# Stepwise changes to a minibinder against a DUF5615 domain-containing protein

The target was a DUF5615 domain-containing protein from the PVC group.

Target sequence: MKKVLIDECLPRRLIRDLHHYHVSTVPQRGWAGKKDSELLELASAEFDVFVTLDSNLAFQQNVSLLSLGIVVMHVKSSRYESLQPLIPSLVSTIENSVPGTVSDIG

Starting binder sequence: YFEKLLERFNEEGFSIIYESEDTLAVEFEGFEVVIQREEDGRYVVYIFDEDDEDLTKKLVKKIKKILGSENLHIYKIDDDDNFKKLV

In silico complex, binder last:
Amino acid sequence: MKKVLIDECLPRRLIRDLHHYHVSTVPQRGWAGKKDSELLELASAEFDVFVTLDSNLAFQQNVSLLSLGIVVMHVKSSRYESLQPLIPSLVSTIENSVPGTVSDIG
Amino acid sequence: YFEKLLERFNEEGFSIIYESEDTLAVEFEGFEVVIQREEDGRYVVYIFDEDDEDLTKKLVKKIKKILGSENLHIYKIDDDDNFKKLV
Repeated sequence: MKKVLIDECLPRRLIRDLHHYHVSTVPQRGWAGKKDSELLELASAEFDVFVTLDSNLAFQQNVSLLSLGIVVMHVKSSRYESLQPLIPSLVSTIENSVPGTVSDIG
Repeated sequence: YFEKLLERFNEEGFSIIYESEDTLAVEFEGFEVVIQREEDGRYVVYIFDEDDEDLTKKLVKKIKKILGSENLHIYKIDDDDNFKKLV
């Protein structure tokens, strides 16, 4: 069973759509406001997949050294309605995610 | 972790949507509830409903009855993504 961490800018309602996985959010872990490198190190210790809107995060960090797979959602808005069309792709991408890789959807 | 509890959820009127080792999704009267067991033994429960305070209170009571009151955290998430801790 994959453990999924959802970045703080993403809507918590995604937890319902991702009920196939064990899902936590960055604020629930008390990790809101941490720097990208610190966040990824913490996430790598406990999670298999990190879902974010921040495409620069994967580019600025050496993701290949992490035990974490990163999924970047490309949307015009972080509102749930903008994310809904991508949810089937999100689920498929999470299922096929590999440690140390970045996957882009949208 | 949930295998032992499935019968209790059914007895309280829940339908099982999805079950795994550490995650349970159930439905009660049209409302979806996601339940996750953490490695430290805590249950974290998410209720996705916004407009029925009486039903929400009923769900909280049933969940406490099934899972116990200790190490239980219940959150409500509404359609506007407002996040409220109930337990």

All structures and binding outcomes described here were predicted by modelling the target–binder complex, and none was measured.

## Step 1: F48I and D81R

With F48I and D81R, the binder was far less likely to bind, by the model, than the starting design, which remained the template (the best design so far). The variant could not be placed reliably. In the template, F48 on strand 4 lay against target I15 and R16, while D81 on strand 6 formed a salt bridge with target R12 and hydrogen bonds to the backbone of R12 and R13. An arginine would probably be repelled there, although the lost aromatic ring may also have mattered.

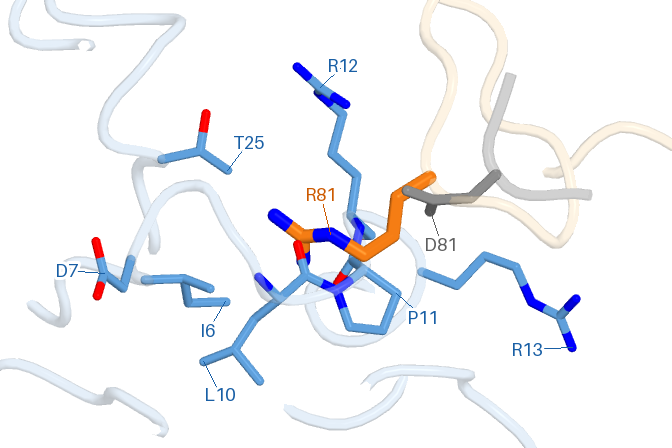
D81R near target P11, R12 and R13, overlaid on the earlier pose, with the old side chain gray, the new one orange and target residues blue. Each close-up shows one of several predicted models, with close polar atoms joined by dashes; the text follows the consensus of the predictions, so the two can differ.

## Step 2: D22L and F83L

D22L with F83L outperformed the template in silico and replaced it. Binder loop residue 22 moved its contact from target H22 to M1, a plausible nonpolar partner for leucine. On strand 6, L83 kept the contact with target R12 but lost that with Q28, and binder D81 gained a hydrogen bond from its own backbone to R12. Either change could have supplied the benefit.

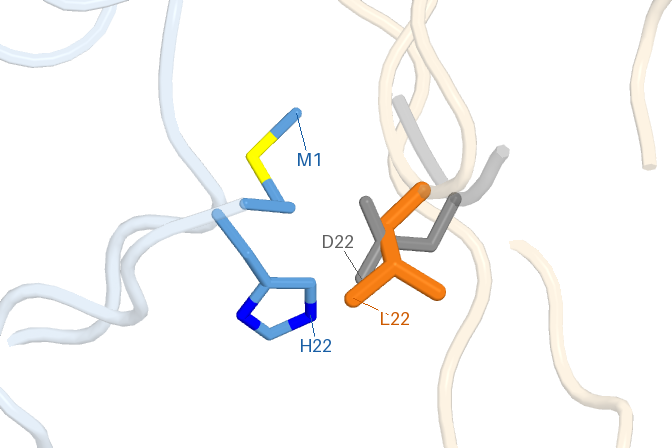
D22L beside target M1 and H22.

## Step 3: E38D and E39S

The predicted effect of E38D and E39S was negative, and neither was kept. Binder E38, on strand 3, had hydrogen-bonded to target H22, which the shorter aspartate only grazed. In the adjoining loop, serine gave up the salt bridge between E39 and target K3. Reach and charge both seemed useful at this edge.

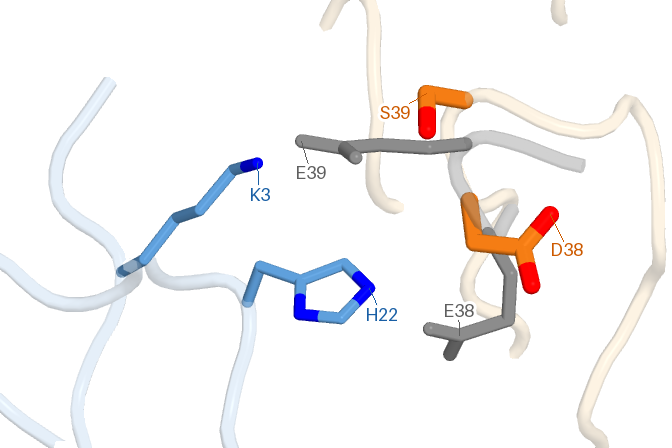
E38D and E39S with target K3 and H22.

## Step 4: E32A and D81N

A variant carrying E32A and D81N underperformed in silico and was set aside. A32, on strand 3, still touched target R16 but could not keep the glutamate's hydrogen bond to H19. N81 retained hydrogen bonds with target R12 and R13 but, being neutral, lost the R12 salt bridge. A new contact between binder F48 and target R13 apparently did not compensate.

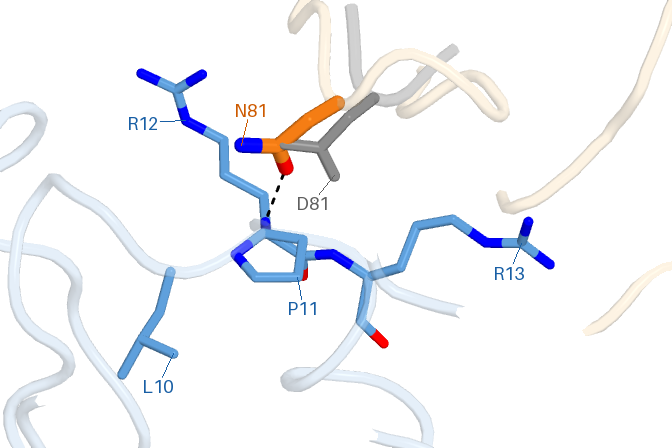
D81N alongside target L10, P11, R12 and R13.

## Step 5: Y18S and T23Y

Y18S and T23Y were predicted to be severely damaging, so the template stood. No dependable binding mode emerged. Binder Y18, on strand 1, had rested against target H19 and H20, a surface that serine is too small to cover. T23, on strand 2, had only brushed target M1, H19, Y21 and H22, but tyrosine may have been too bulky for that space.

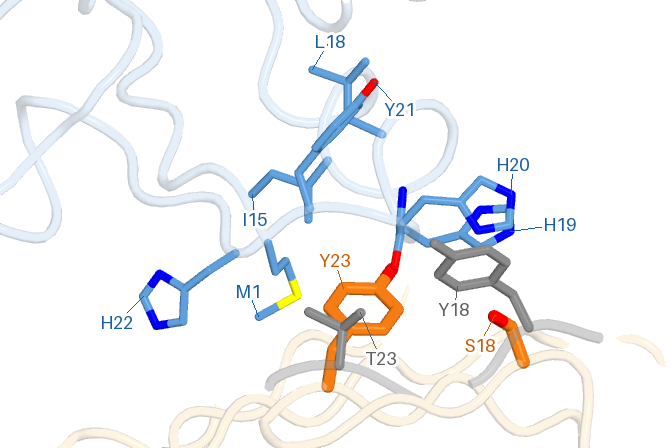
Y18S and T23Y near target M1, H19, H20, Y21 and H22.

## Step 6: T23D and Q36N

Combining T23D with Q36N had a strongly negative predicted effect, and both were dropped. The model found no convincing arrangement of the complex. Binder Q36, on strand 3, had contacted target H22 and hydrogen-bonded to the backbone of target V23. Asparagine may have fallen short of that backbone, while aspartate at binder position 23 may have been costly to shield from water.

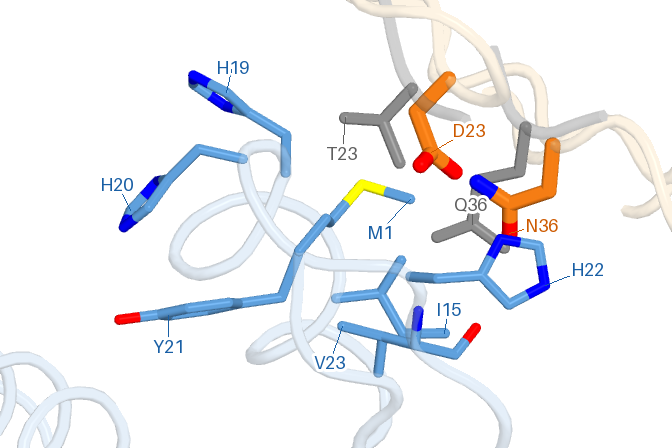
T23D and Q36N facing target H19, Y21, H22 and V23.

## Step 7: I17E and F48H

The binder bearing I17E and F48H greatly underperformed in silico and was discarded. Its position on the target was uncertain. Binder I17, on strand 1, had made only marginal contact with target H19, so any harm from glutamate may have been indirect. Histidine kept a ring at position 48, but a smaller, more polar one that would be expected to suit target I15 less well.

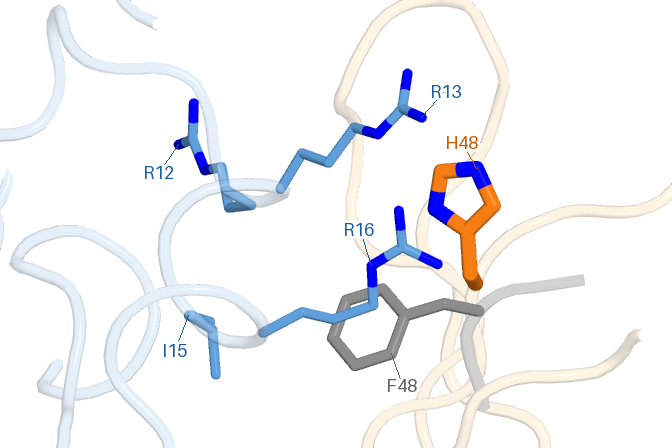
F48H with target R12, R13, I15 and R16.

## Step 8: V34I and F48L

V34I and F48L left the binder less likely to bind, by the model, and the template was retained. The local partners were unchanged: target H19 for I34 on strand 3, and I15 and R16 for L48. Elsewhere, binder Y46 gained a hydrogen bond to the backbone of target V23, and L83 reached I15. However, binder D81 lost its R12 salt bridge and hydrogen bonds involving R12 and R13, suggesting that altered packing had disturbed this polar anchor.

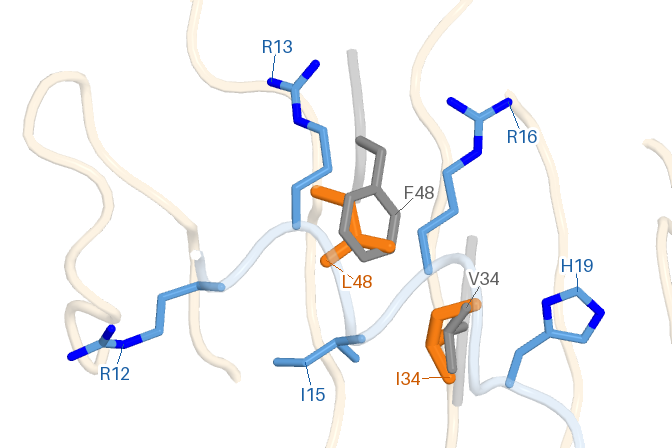
V34I and F48L near target I15, R16 and H19.

## Step 9: T23Y and D81A

For T23Y with D81A, the predicted effect was large and negative, and the pair was rejected. The complex could not be modelled with confidence. Alanine removed the carboxylate that had engaged target R12 and R13, while tyrosine may again have crowded the region around target H19 and H22.

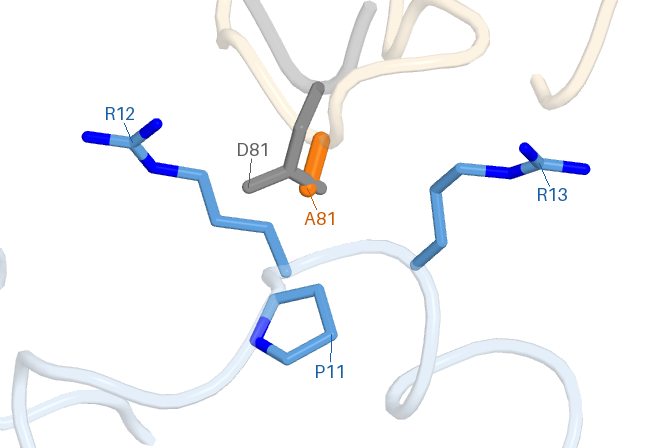
D81A beside target P11, R12 and R13, overlaid on the earlier pose.

## Step 10: Q36W and E39D

Q36W and E39D together were predicted to be damaging and were not carried forward. Binder W36 spread across target I15, Y21, H22 and V23, but its hydrogen bond went to the backbone of Y21 instead of V23. D39 preserved the salt bridge with target K3. Binder E32 traded its H19 hydrogen bond for an R16 salt bridge, E38 lay against H22, and I77 lost touch with R13. The broader tryptophan contact may have come at the expense of the surrounding fit.

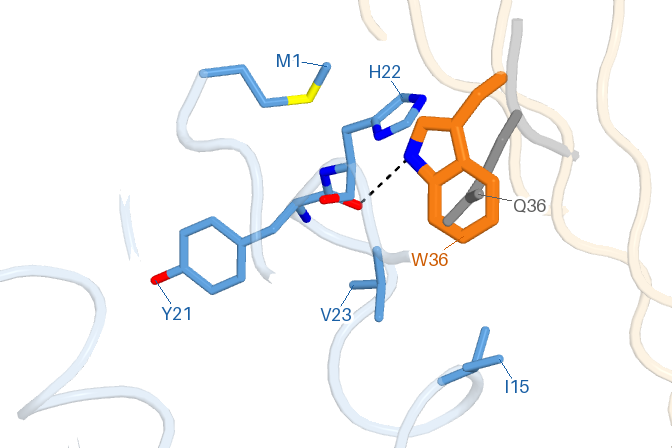
Q36W against target I15, Y21, H22 and V23.

## Step 11: T23V and D79L

The pair T23V and D79L was predicted to be advantageous and entered the template. Binder V23 settled against target H19 and H22, which threonine had merely skimmed. Exchanging a hydroxyl for a methyl group probably improved packing without adding bulk. Binder loop residue 79 had little contact with target R13 either before or after, although a contribution from leucine could not be excluded.

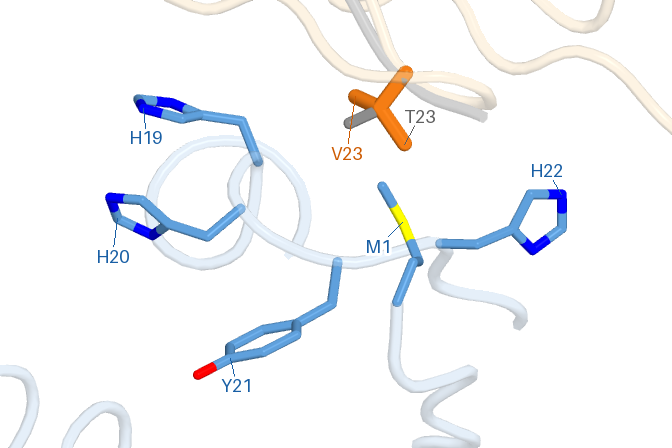
T23V among target M1, H19, H20, Y21 and H22.

## Step 12: V34E and I77T

Introducing V34E and I77T made binding much less likely, by the model, and the template was unchanged. No reliable pose was obtained. Binder V34 had sat against target H19, and I77, on strand 5, against R12 and R13. Both changes put polar groups into nonpolar packing positions, which may have outweighed any attraction between glutamate and the nearby basic residues.

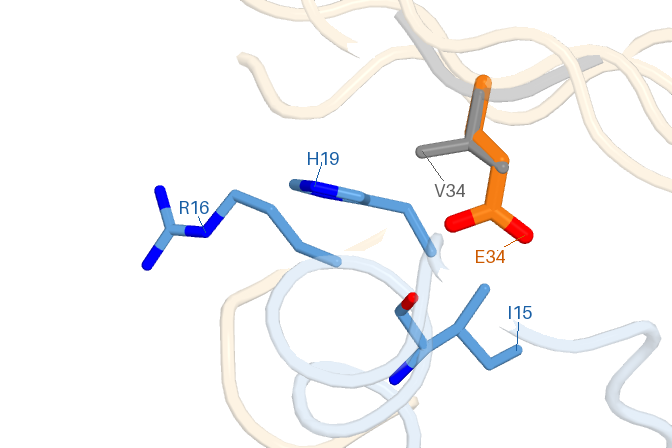
V34E near target I15, R16 and H19, overlaid on the earlier pose.

## Step 13: L22F and V23I

In silico, L22F with V23I underperformed by a wide margin and was abandoned. Binder F22 still met target M1, while I23 kept H22 and exchanged H19 for Y21. The larger side chains may have fitted poorly, but these modest contact shifts did not explain the size of the effect.

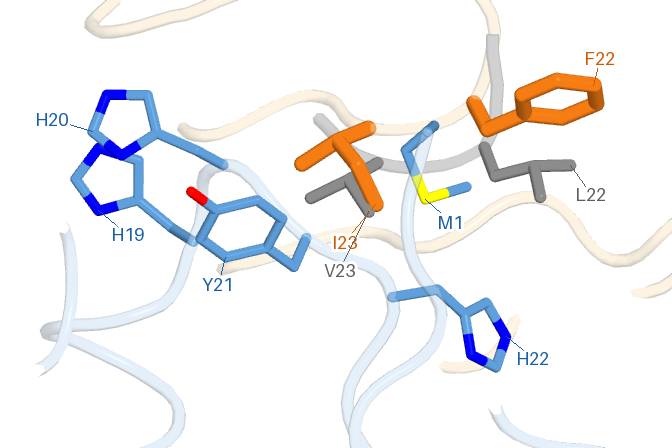
L22F and V23I with target M1, H19, Y21 and H22.

## Step 14: L22I and F48Y

L22I and F48Y were predicted to be highly damaging, and neither was adopted. Although both were conservative, the binder's placement became uncertain. Isoleucine branches closer to the backbone than leucine and may have strained the loop facing target M1. Tyrosine added a hydroxyl that may have been hard to accommodate near target I15 and R16.

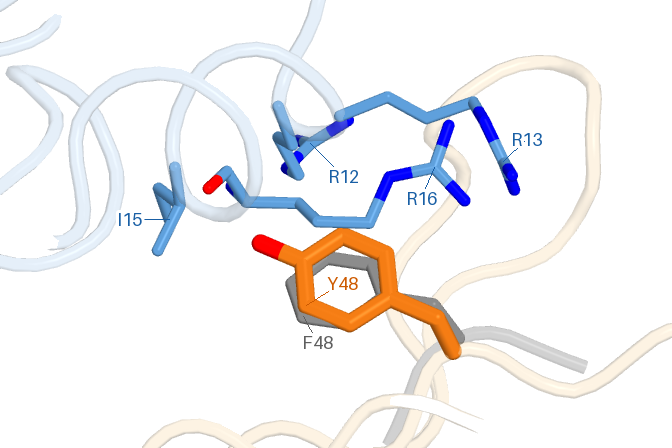
F48Y beside target R12, R13, I15 and R16, overlaid on the earlier pose.

## Step 15: L22M and E38L

A strongly negative predicted effect followed L22M and E38L, leaving the template in place. The model did not settle on a trustworthy complex. Leucine at binder position 38 could not maintain the hydrogen bond to target H22, and flexible methionine may have been a poorer partner for target M1.

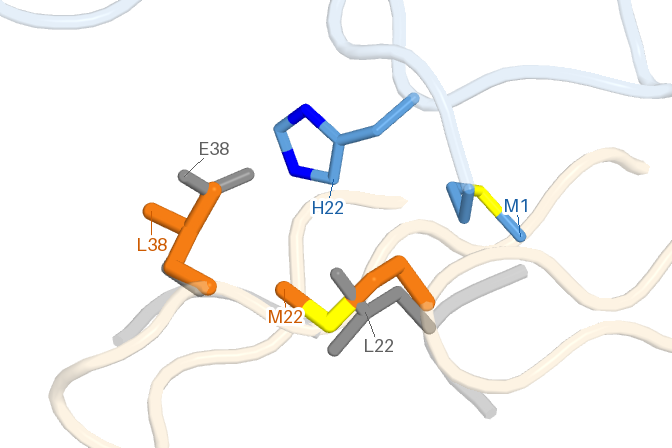
L22M and E38L near target M1 and H22, overlaid on the earlier pose.

## Step 16: E32D and I66V

With E32D and I66V, the binder outperformed the template in silico, and both changes were kept. Binder D32 gave up the hydrogen bond to target H19 but formed a salt bridge with R16 while still lying against it. The shorter side chain may have positioned its charge better. Residue 66, in binder helix 2, had no persistent target contact in either form, so any effect there was probably indirect.

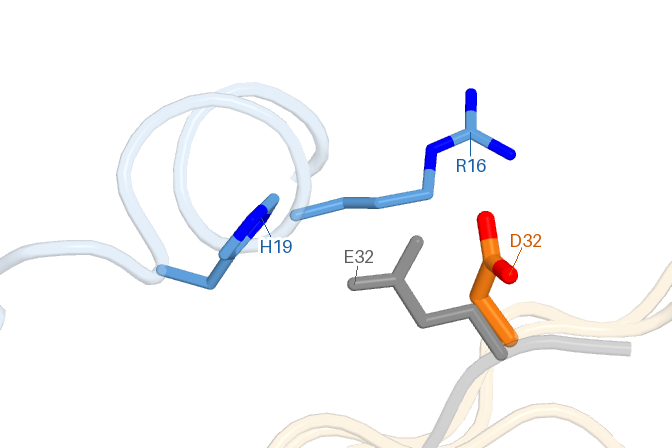
E32D with target R16 and H19.

## Final design and the target's preferences

The best design came from step 16 and carried D22L, T23V, E32D, I66V, D79L and F83L. It far outperformed the starting design in silico, and its interface was predicted with confidence.

Final binder sequence: YFEKLLERFNEEGFSIIYESELVLAVEFEGFDVVIQREEDGRYVVYIFDEDDEDLTKKLVKKIKKVLGSENLHIYKIDLDDNLKKLV

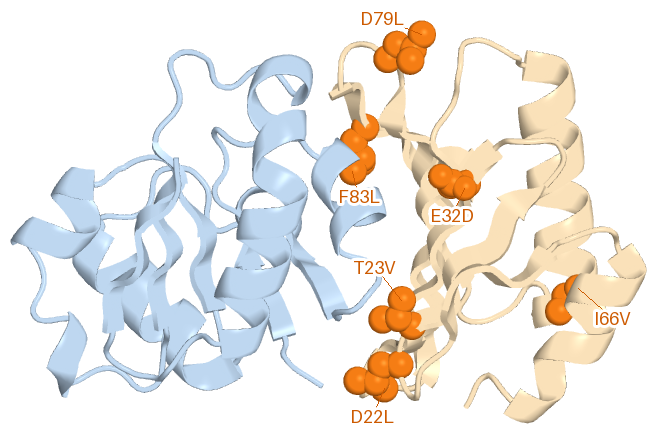
The final complex, with the target pale blue, the binder pale orange and side chains that differ from the start as orange spheres.

Because changes were always paired, preferences at single positions remain inferences. The predictions favor acidic binder residues opposite the target's basic ones: D81 at R12, D32 at R16 and E39 at K3. They also favor polar side chains with enough reach, namely binder Q36 for the backbone of target V23 and E38 for H22.

Between these anchors, the models favor closely fitted nonpolar and aromatic groups. Binder F48 covers target R13, I15 and R16, and Y18 covers H19 and H20. Binder L22, V23 and A25 together line target M1, H19 and H22, while Y46, I77 and L83 share the surface formed by R12, I15 and Q28.

The predictions argue against removing or reversing the charge of binder D81, shortening Q36 or E38, adding bulk at positions 22, 23 or 36, and making V34 or I77 polar. Every variant that replaced F48 fared worse in the model, even when the replacement was chemically similar.